Engineer: The target is a nonstructural protein from unclassified Microviridae, possibly just one domain: MHRKRVTMIQKMFSIYDQKSGTFHVPFFKPTHGEAERDFRSAVNDPKSTLNQYPDDFDLYYLGEYDSNVGKFAPLDSPNHCLKAVQCVNPKPLQN
The starting design is an 85-residue minibinder: SLEELEARIKSGEGSVEELESKMAQLAAEEAYLVEELKKYLAKRRAQGSLSEEEAKEYAKILRYSQMTSSKYNQLMEMLQELANQ

Folding the sequences together gives this model.
């Protein structure tokens, strides 16, 4: 059994800020679902800029990182995952 | 349906062009739905809240937008699988 599988492949993501024209410091998750869940949570945090200005932010997938050999396999271009506007939870909208 | 498109592509009856055409259609739907969501969010910022009826409509649009994005991502995965063959 190759236990390095848990640490071998990580997916790299970043949040694009339309106003600054730049990507945030990237982060890693094992799956797209985990990255998207964390992004939705950040968008719905009332203290976050993602909640205050959802029009400005998008989640992107950048590539994969093999932690056993220290190699990054970047995509030819960042792959769009979600717009923050699509993640704003209706519950905070108050009745 | 996406299932029918997938079956045709796997059987060799479909094409990358059909896949890309459907993706373009979904992207246009998503753009429309996102603009609708922005209108509700701008209204909420101006009023402090949405009415019950506005919140229900917003939630419906939000769900459709998320479904449209999910369908687009399924097609993108099919494209990536074809490129790896």
């Amino acid at each position: 059994m190759h236990r390095k599988r848990v640490t071998m492949i990580q997916k790299m993501f970043s949040i694009y800020d339309q106003k600054s024209g730049t990507f945030h410091v990237p982060f890693f998750k094992p799956t797209h679902g985990e990255a998207e869940r964390d992004f939705r949570s950040a968008v719905n945090d009332p203290k976050s800029t993602l909640n205050q200005y959802p029009d400005d932010f998008d989640l992107y997938y950048l590539g994969e990182y093999d932690s056993n050999v220290g190699k990054f396999a970047p995509l030819d271009s960042p792959n769009h995952c979600l717009k923050a506007v699509q993640c704003v939870n209706p519950k905070p909208l108050q009745n | 349906s996406l299932e029918e498109l997938e079956a045709r592509i796997k059987s060799g009856e479909g094409s990358v062009e059909e896949l890309e055409s459907k993706m373009a259609q979904l992207a246009a739907e998503e753009a429309y739905l996102v603009e609708e969501l922005k209108k509700y969010l701008a209204k909420r910022r101006a009023q402090g809240s949405l009415s019950e009826e506005e919140a229900k409509e917003y939630a419906k649009i939000l769900r459709y937008s998320q479904m449209t994005s999910s369908k687009y991502n399924q097609l993108m995965e099919m494209l990536q699988e074809l490129a790896n063959q």
How does it sit?

Analyst: Its second and third helices meet the target around Val85, Gln86, Val88 and Pro90. Binder Glu30, Ser65, Gln66 and Ser69 hydrogen-bond to target Gln86, while binder Val34, Leu37, Lys38, Leu41 and Leu62 supply packing. All structures and binding effects here come from computed models, not measurements.

Engineer: Binder Tyr58, in helix 3, hydrogen-bonds to target Val88's backbone and rests on Pro90. Would Y58P hurt the grip?

Analyst: Yes, it is predicted to weaken binding. No reliable pose emerges. Proline lacks the ring and hydroxyl, and may distort the helix.

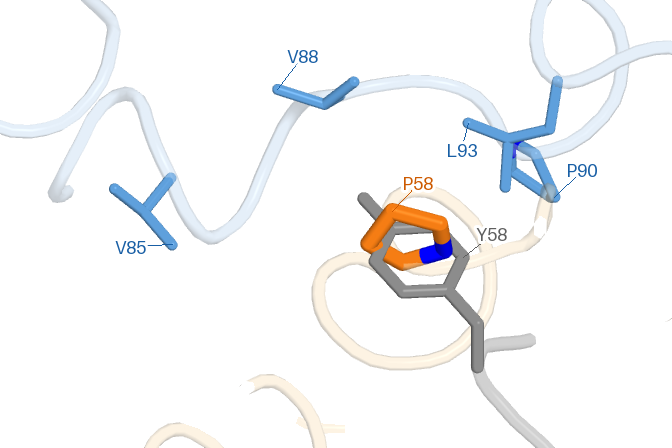
Y58P overlaid on the earlier pose near target Val88 and Pro90, with the old side chain gray, the new orange and target residues blue. These views use one predicted model apiece and draw its polar contacts as dashes; the text counts only contacts that most of the models share.

Engineer: Arg44, in helix 2, grazes target Val88 and Pro92. How does R44L compare with the working design?

Analyst: Its predicted affinity falls short, and its placement is uncertain. Perhaps this position needs a polar tip.

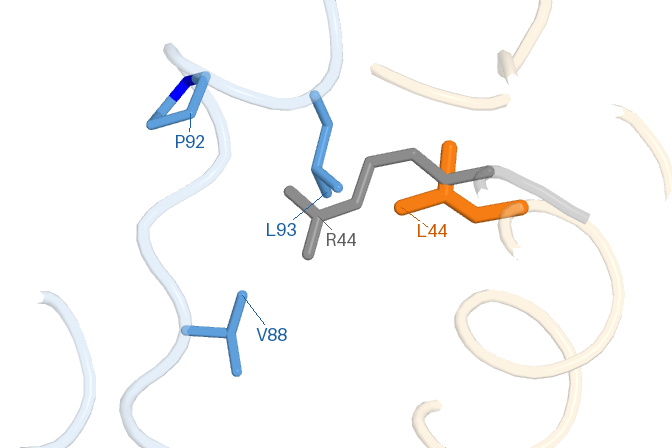
R44L beside target Val88, Pro92 and Leu93.

Engineer: Met76, in helix 3, just brushes target Asn79. Weaker or stronger with M76Q?

Analyst: Stronger in the model, so this becomes the working design. Gln76 lightly touches target Asn79 and His80, and binder Arg44 settles against target Pro92. An amide plausibly suits those polar neighbours better than methionine.

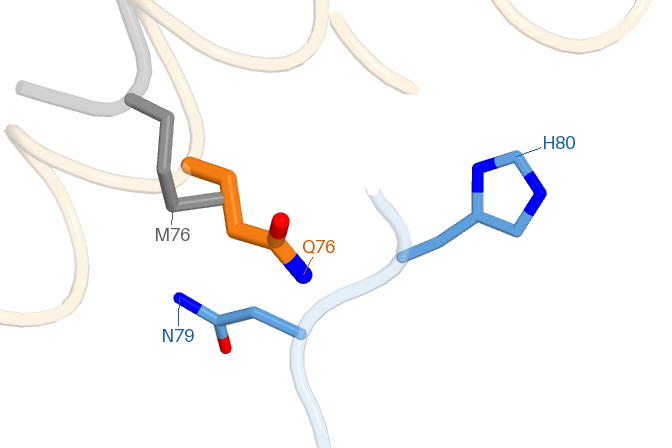
M76Q beside target Asn79 and His80.

Engineer: Gln80, further along that helix, hydrogen-bonds to target Asn79. Gain, loss or no real change with Q80N?

Analyst: A predicted gain, and it carries forward. Asn80 keeps the bond, though binder Arg44 loses its packing on target Pro92. The shorter amide may cost less to hold still, but the contacts show no clear cause.

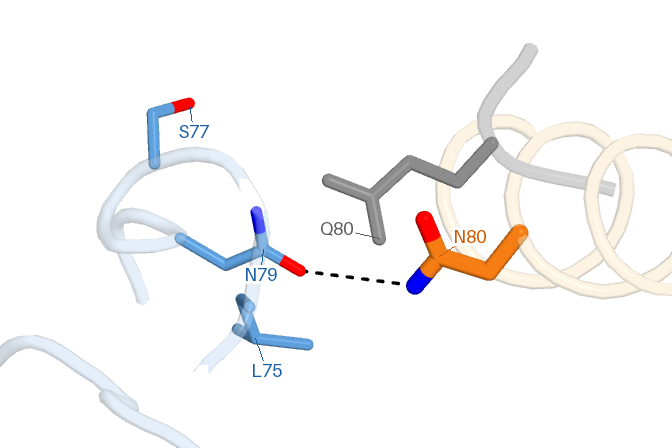
Q80N near target Leu75, Ser77 and Asn79.

Engineer: Loop residue Ser49 has no lasting target contact. Would S49G hurt?

Analyst: No, predicted binding holds about steady, and the working design stays. Gly49 is equally unengaged, although binder Leu37 and Ser65's backbone pick up contacts with target Gln86.

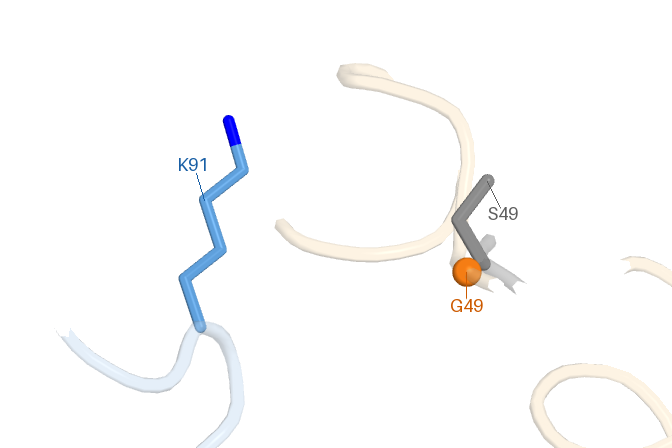
S49G near target Lys91.

Engineer: Val34, in helix 2, sits against target Lys83 and Gln86. How does V34Y compare?

Analyst: It falls far short in predicted affinity, with no dependable pose. The ring is probably too large for this spot.

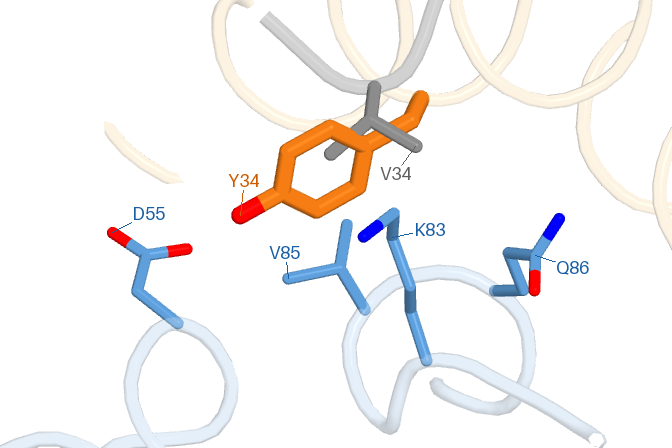
V34Y beside target Lys83, Val85 and Gln86.

Engineer: Tyr58 holds target Val88 and Pro90, and Gln66, also in helix 3, bonds to target Gln86's backbone. Weaker or stronger with Y58L and Q66S?

Analyst: Much weaker, the model predicts, and it cannot place this mutant reliably. Leucine has no hydroxyl and serine has little reach, so either could be responsible.

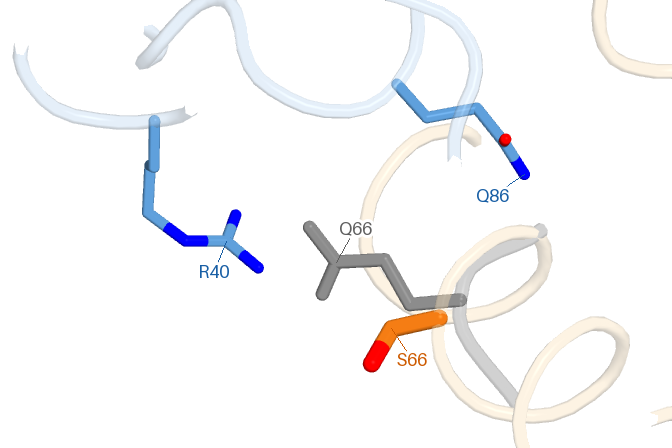
Q66S overlaid on the earlier pose near target Arg40 and Gln86.

Engineer: In helix 2, Leu41 leans on target Val88, while Arg45 has no regular partner. Gain or loss with L41I and R45V?

Analyst: A large predicted loss, without a trustworthy pose. Both replacements branch near the backbone, which might strain the helix or spoil the packing.

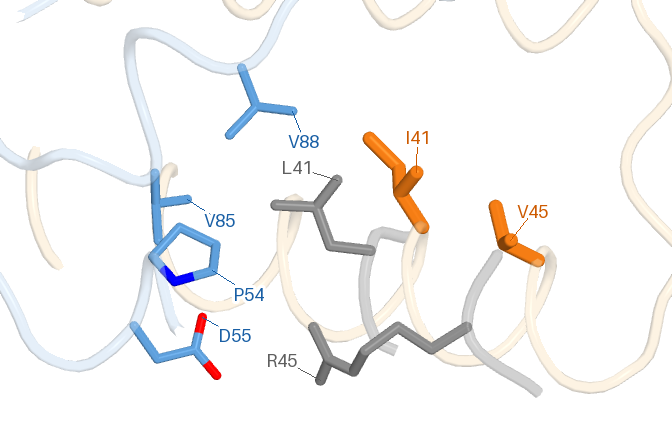
L41I and R45V overlaid on the earlier pose near target Asp55, Val85 and Val88.

Engineer: Arg44 now skims target Val88, Asn89 and Lys91, while Ser49 and helix 1's Glu3 have no steady contacts. Would E3D, R44Q and S49G together hurt?

Analyst: No, they improve predicted binding, and all enter the working design. Gln44 packs against target Lys91 and hydrogen-bonds to its backbone. Gly49 grazes target Lys91 through Leu93, and binder Leu50 pairs backbone to backbone with Lys91 and Leu93. Asp3 stays unengaged. Binder Leu37 gains target Gln86, while binder Lys38 loses target Asp55. Neutral glutamine and flexible glycine may let the target's tail approach, but S49G alone changes little, and no single mutation can take the credit.

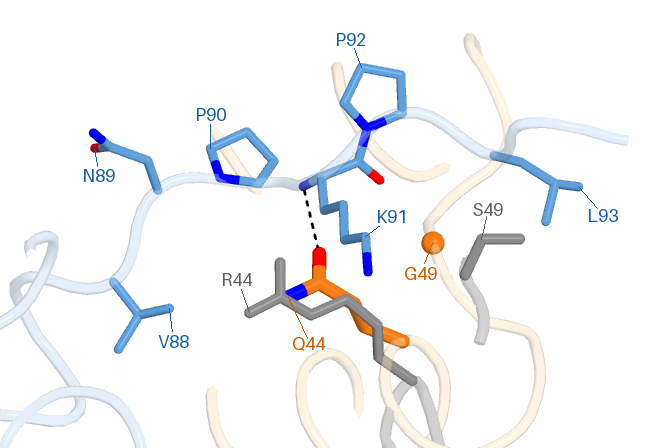
R44Q and S49G along target Val88 through Leu93.

Engineer: Given Gln44's hold on target Lys91, how does Q44D compare?

Analyst: Far below the working design in predicted affinity. The binder adopts a different pose, with Asp44 against target Arg5 and Val6. Aspartate is shorter and cannot donate a hydrogen bond, which may undo the hold on the tail.

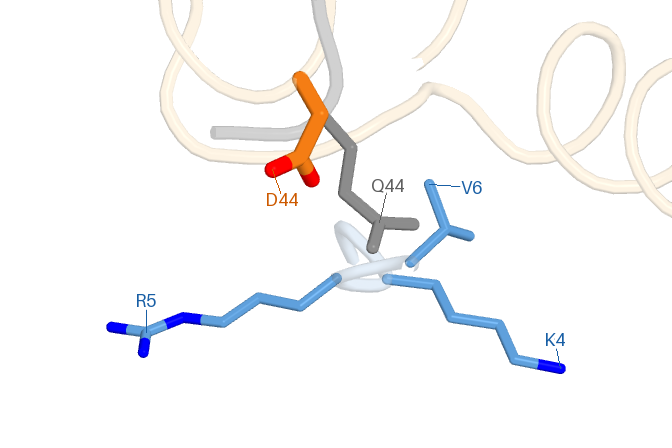
Q44D near target Lys4, Arg5 and Val6, with the old binder overlaid on the new pose.

Engineer: Val34 touches target Lys83 and Gln86, and Ser65 and Gln66 both bond to Gln86. Weaker or stronger with V34W, S65L and Q66N?

Analyst: Much weaker by prediction, with no settled pose. Tryptophan may crowd the site as tyrosine seems to, and leucine removes a bonding hydroxyl. The effects can't be separated.

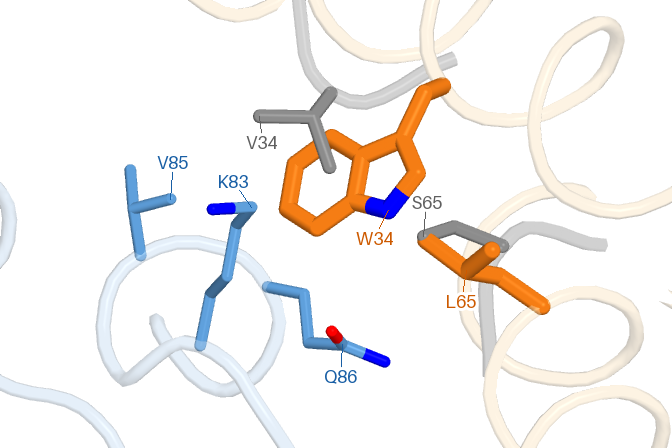
V34W and S65L around target Lys83, Val85 and Gln86.

Engineer: Leu37 rests on target Gln86, Leu50's backbone pairs with the tail, and helix 3's Glu77 bonds to target His32. Gain or loss with L37F, L50F and E77N?

Analyst: A large computed loss, and the binder's position is uncertain. The added rings could disturb the fit, or asparagine could fail to reach His32.

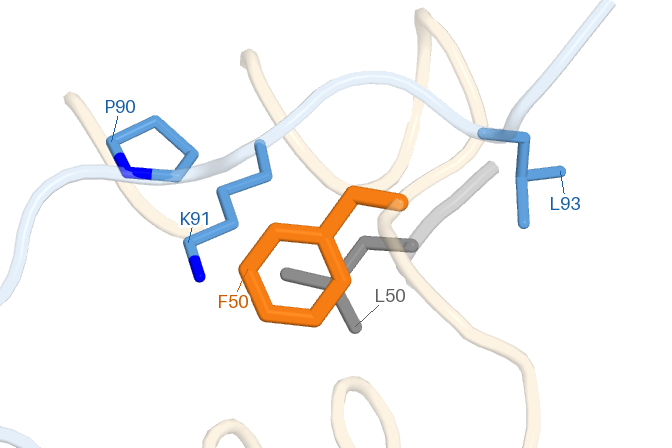
L50F near target Pro90, Lys91 and Leu93.

Engineer: Leu62, in helix 3, packs against target Gln86. Would L62D hurt?

Analyst: Yes, predicted binding weakens sharply, and no convincing pose remains. Aspartate probably puts a charge where nonpolar packing is needed.

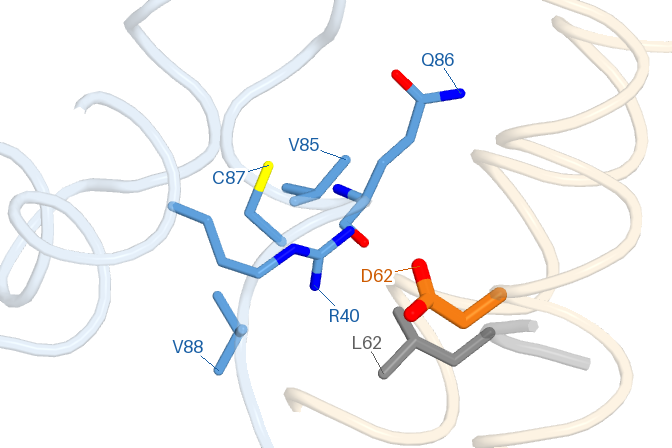
L62D among target Arg40, Val85, Gln86 and Val88.

Engineer: Loop residue Ser51 brushes target Leu93, and Tyr58 engages target Val88 and Pro90. How does S51F with Y58T compare?

Analyst: It falls far short in the predictions and finds no reliable pose. Threonine's hydroxyl likely lacks tyrosine's reach, consistent with the other Tyr58 mutants, though Phe51 may contribute.

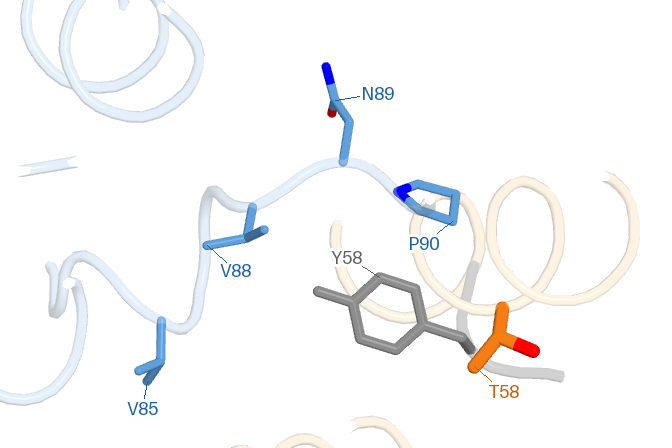
Y58T overlaid on the earlier pose near target Val88 and Pro90.

Engineer: Val34 lies on target Lys83 and Gln86, and Glu77 bonds to target His32. Weaker or stronger with V34L and E77D?

Analyst: Much weaker in the model. Leu34 keeps valine's partners, but Asp77 loses His32. Binder Leu37 shifts from target Gln86 to Val85, and binder Gln44 gains target Pro90. Binder Gln66 and Ser65's backbone lose their bonds to target Gln86. Leucine may nudge the helices aside, or the shortened acid may matter.

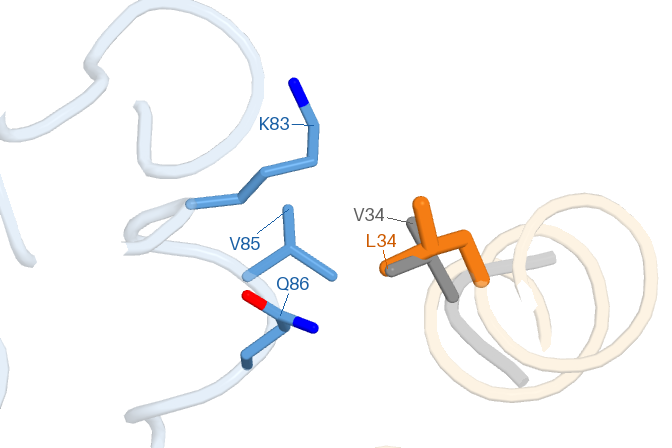
V34L against target Lys83, Val85 and Gln86.

Engineer: In helix 3, Gln66 bonds to target Gln86's backbone, while Thr68 has no consistent partner. Gain or loss with Q66N and T68V?

Analyst: A predicted gain, and both join the working design. Asn66 keeps the backbone bond and adds one to target Arg40, while Val68 stays unengaged. Binder Leu37 and Lys38 regain target Val85 and Asp55, respectively. The shorter amide plausibly bridges its partners well, though Val68 may help indirectly. This suggests the earlier Q66N mutant suffers from its other mutations.

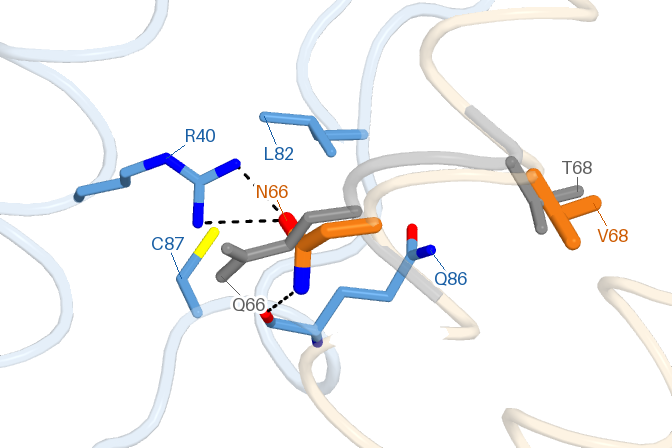
Q66N and T68V near target Arg40, Leu82 and Gln86.

Engineer: Ser51 grazes target Leu93, and Asn66 links target Arg40 and Gln86. Would S51I with N66Y hurt?

Analyst: Yes, predicted binding weakens, so the working design stays. Ile51 packs on target Leu93, and Tyr66 bonds to target Glu36 and rests on Leu82. These contacts apparently fail to make up for asparagine's lost bonds.

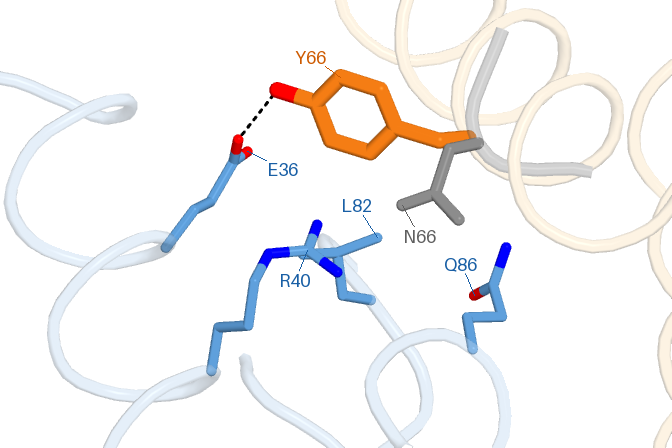
N66Y among target Glu36, Arg40, Leu82 and Gln86.

Engineer: Which design is best overall?

Analyst: The one carrying E3D, R44Q, S49G, Q66N, T68V, M76Q and Q80N. It has a confidently modelled interface and far better predicted binding than the start.
Its sequence is: SLDELEARIKSGEGSVEELESKMAQLAAEEAYLVEELKKYLAKQRAQGGLSEEEAKEYAKILRYSNMVSSKYNQLQEMLNELANQ

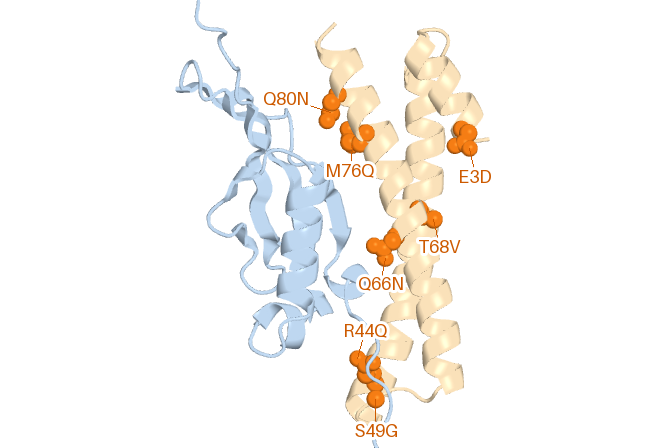
The final complex, with the target pale blue, the binder pale orange and side chains that differ from the start as orange spheres.

Engineer: What does this target want from a binder?

Analyst: The predictions favor surrounding target Lys83 through Val88 with modest nonpolar side chains: binder Val34, Leu37, Leu41 and Leu62. They favor small polar partners for target Gln86, namely Ser65, Ser69 and Asn66, which also reaches target Arg40.

Along the target's tail, they favor a tyrosine at binder position 58 for Val88 and Pro90, a glutamine at 44 for Lys91, and a loop that pairs Leu50's backbone with Lys91 and Leu93. At the other end, amides suit the site: binder Asn73 bonds to target Cys81's backbone, while Gln76 and Asn80 meet target Asn79.

They argue against enlarging Val34, replacing Tyr58, putting aspartate at 44 or 62, or leucine at 44. Changing Leu41, Ser65 or Glu77 also looks risky, though that evidence comes only from combined mutations.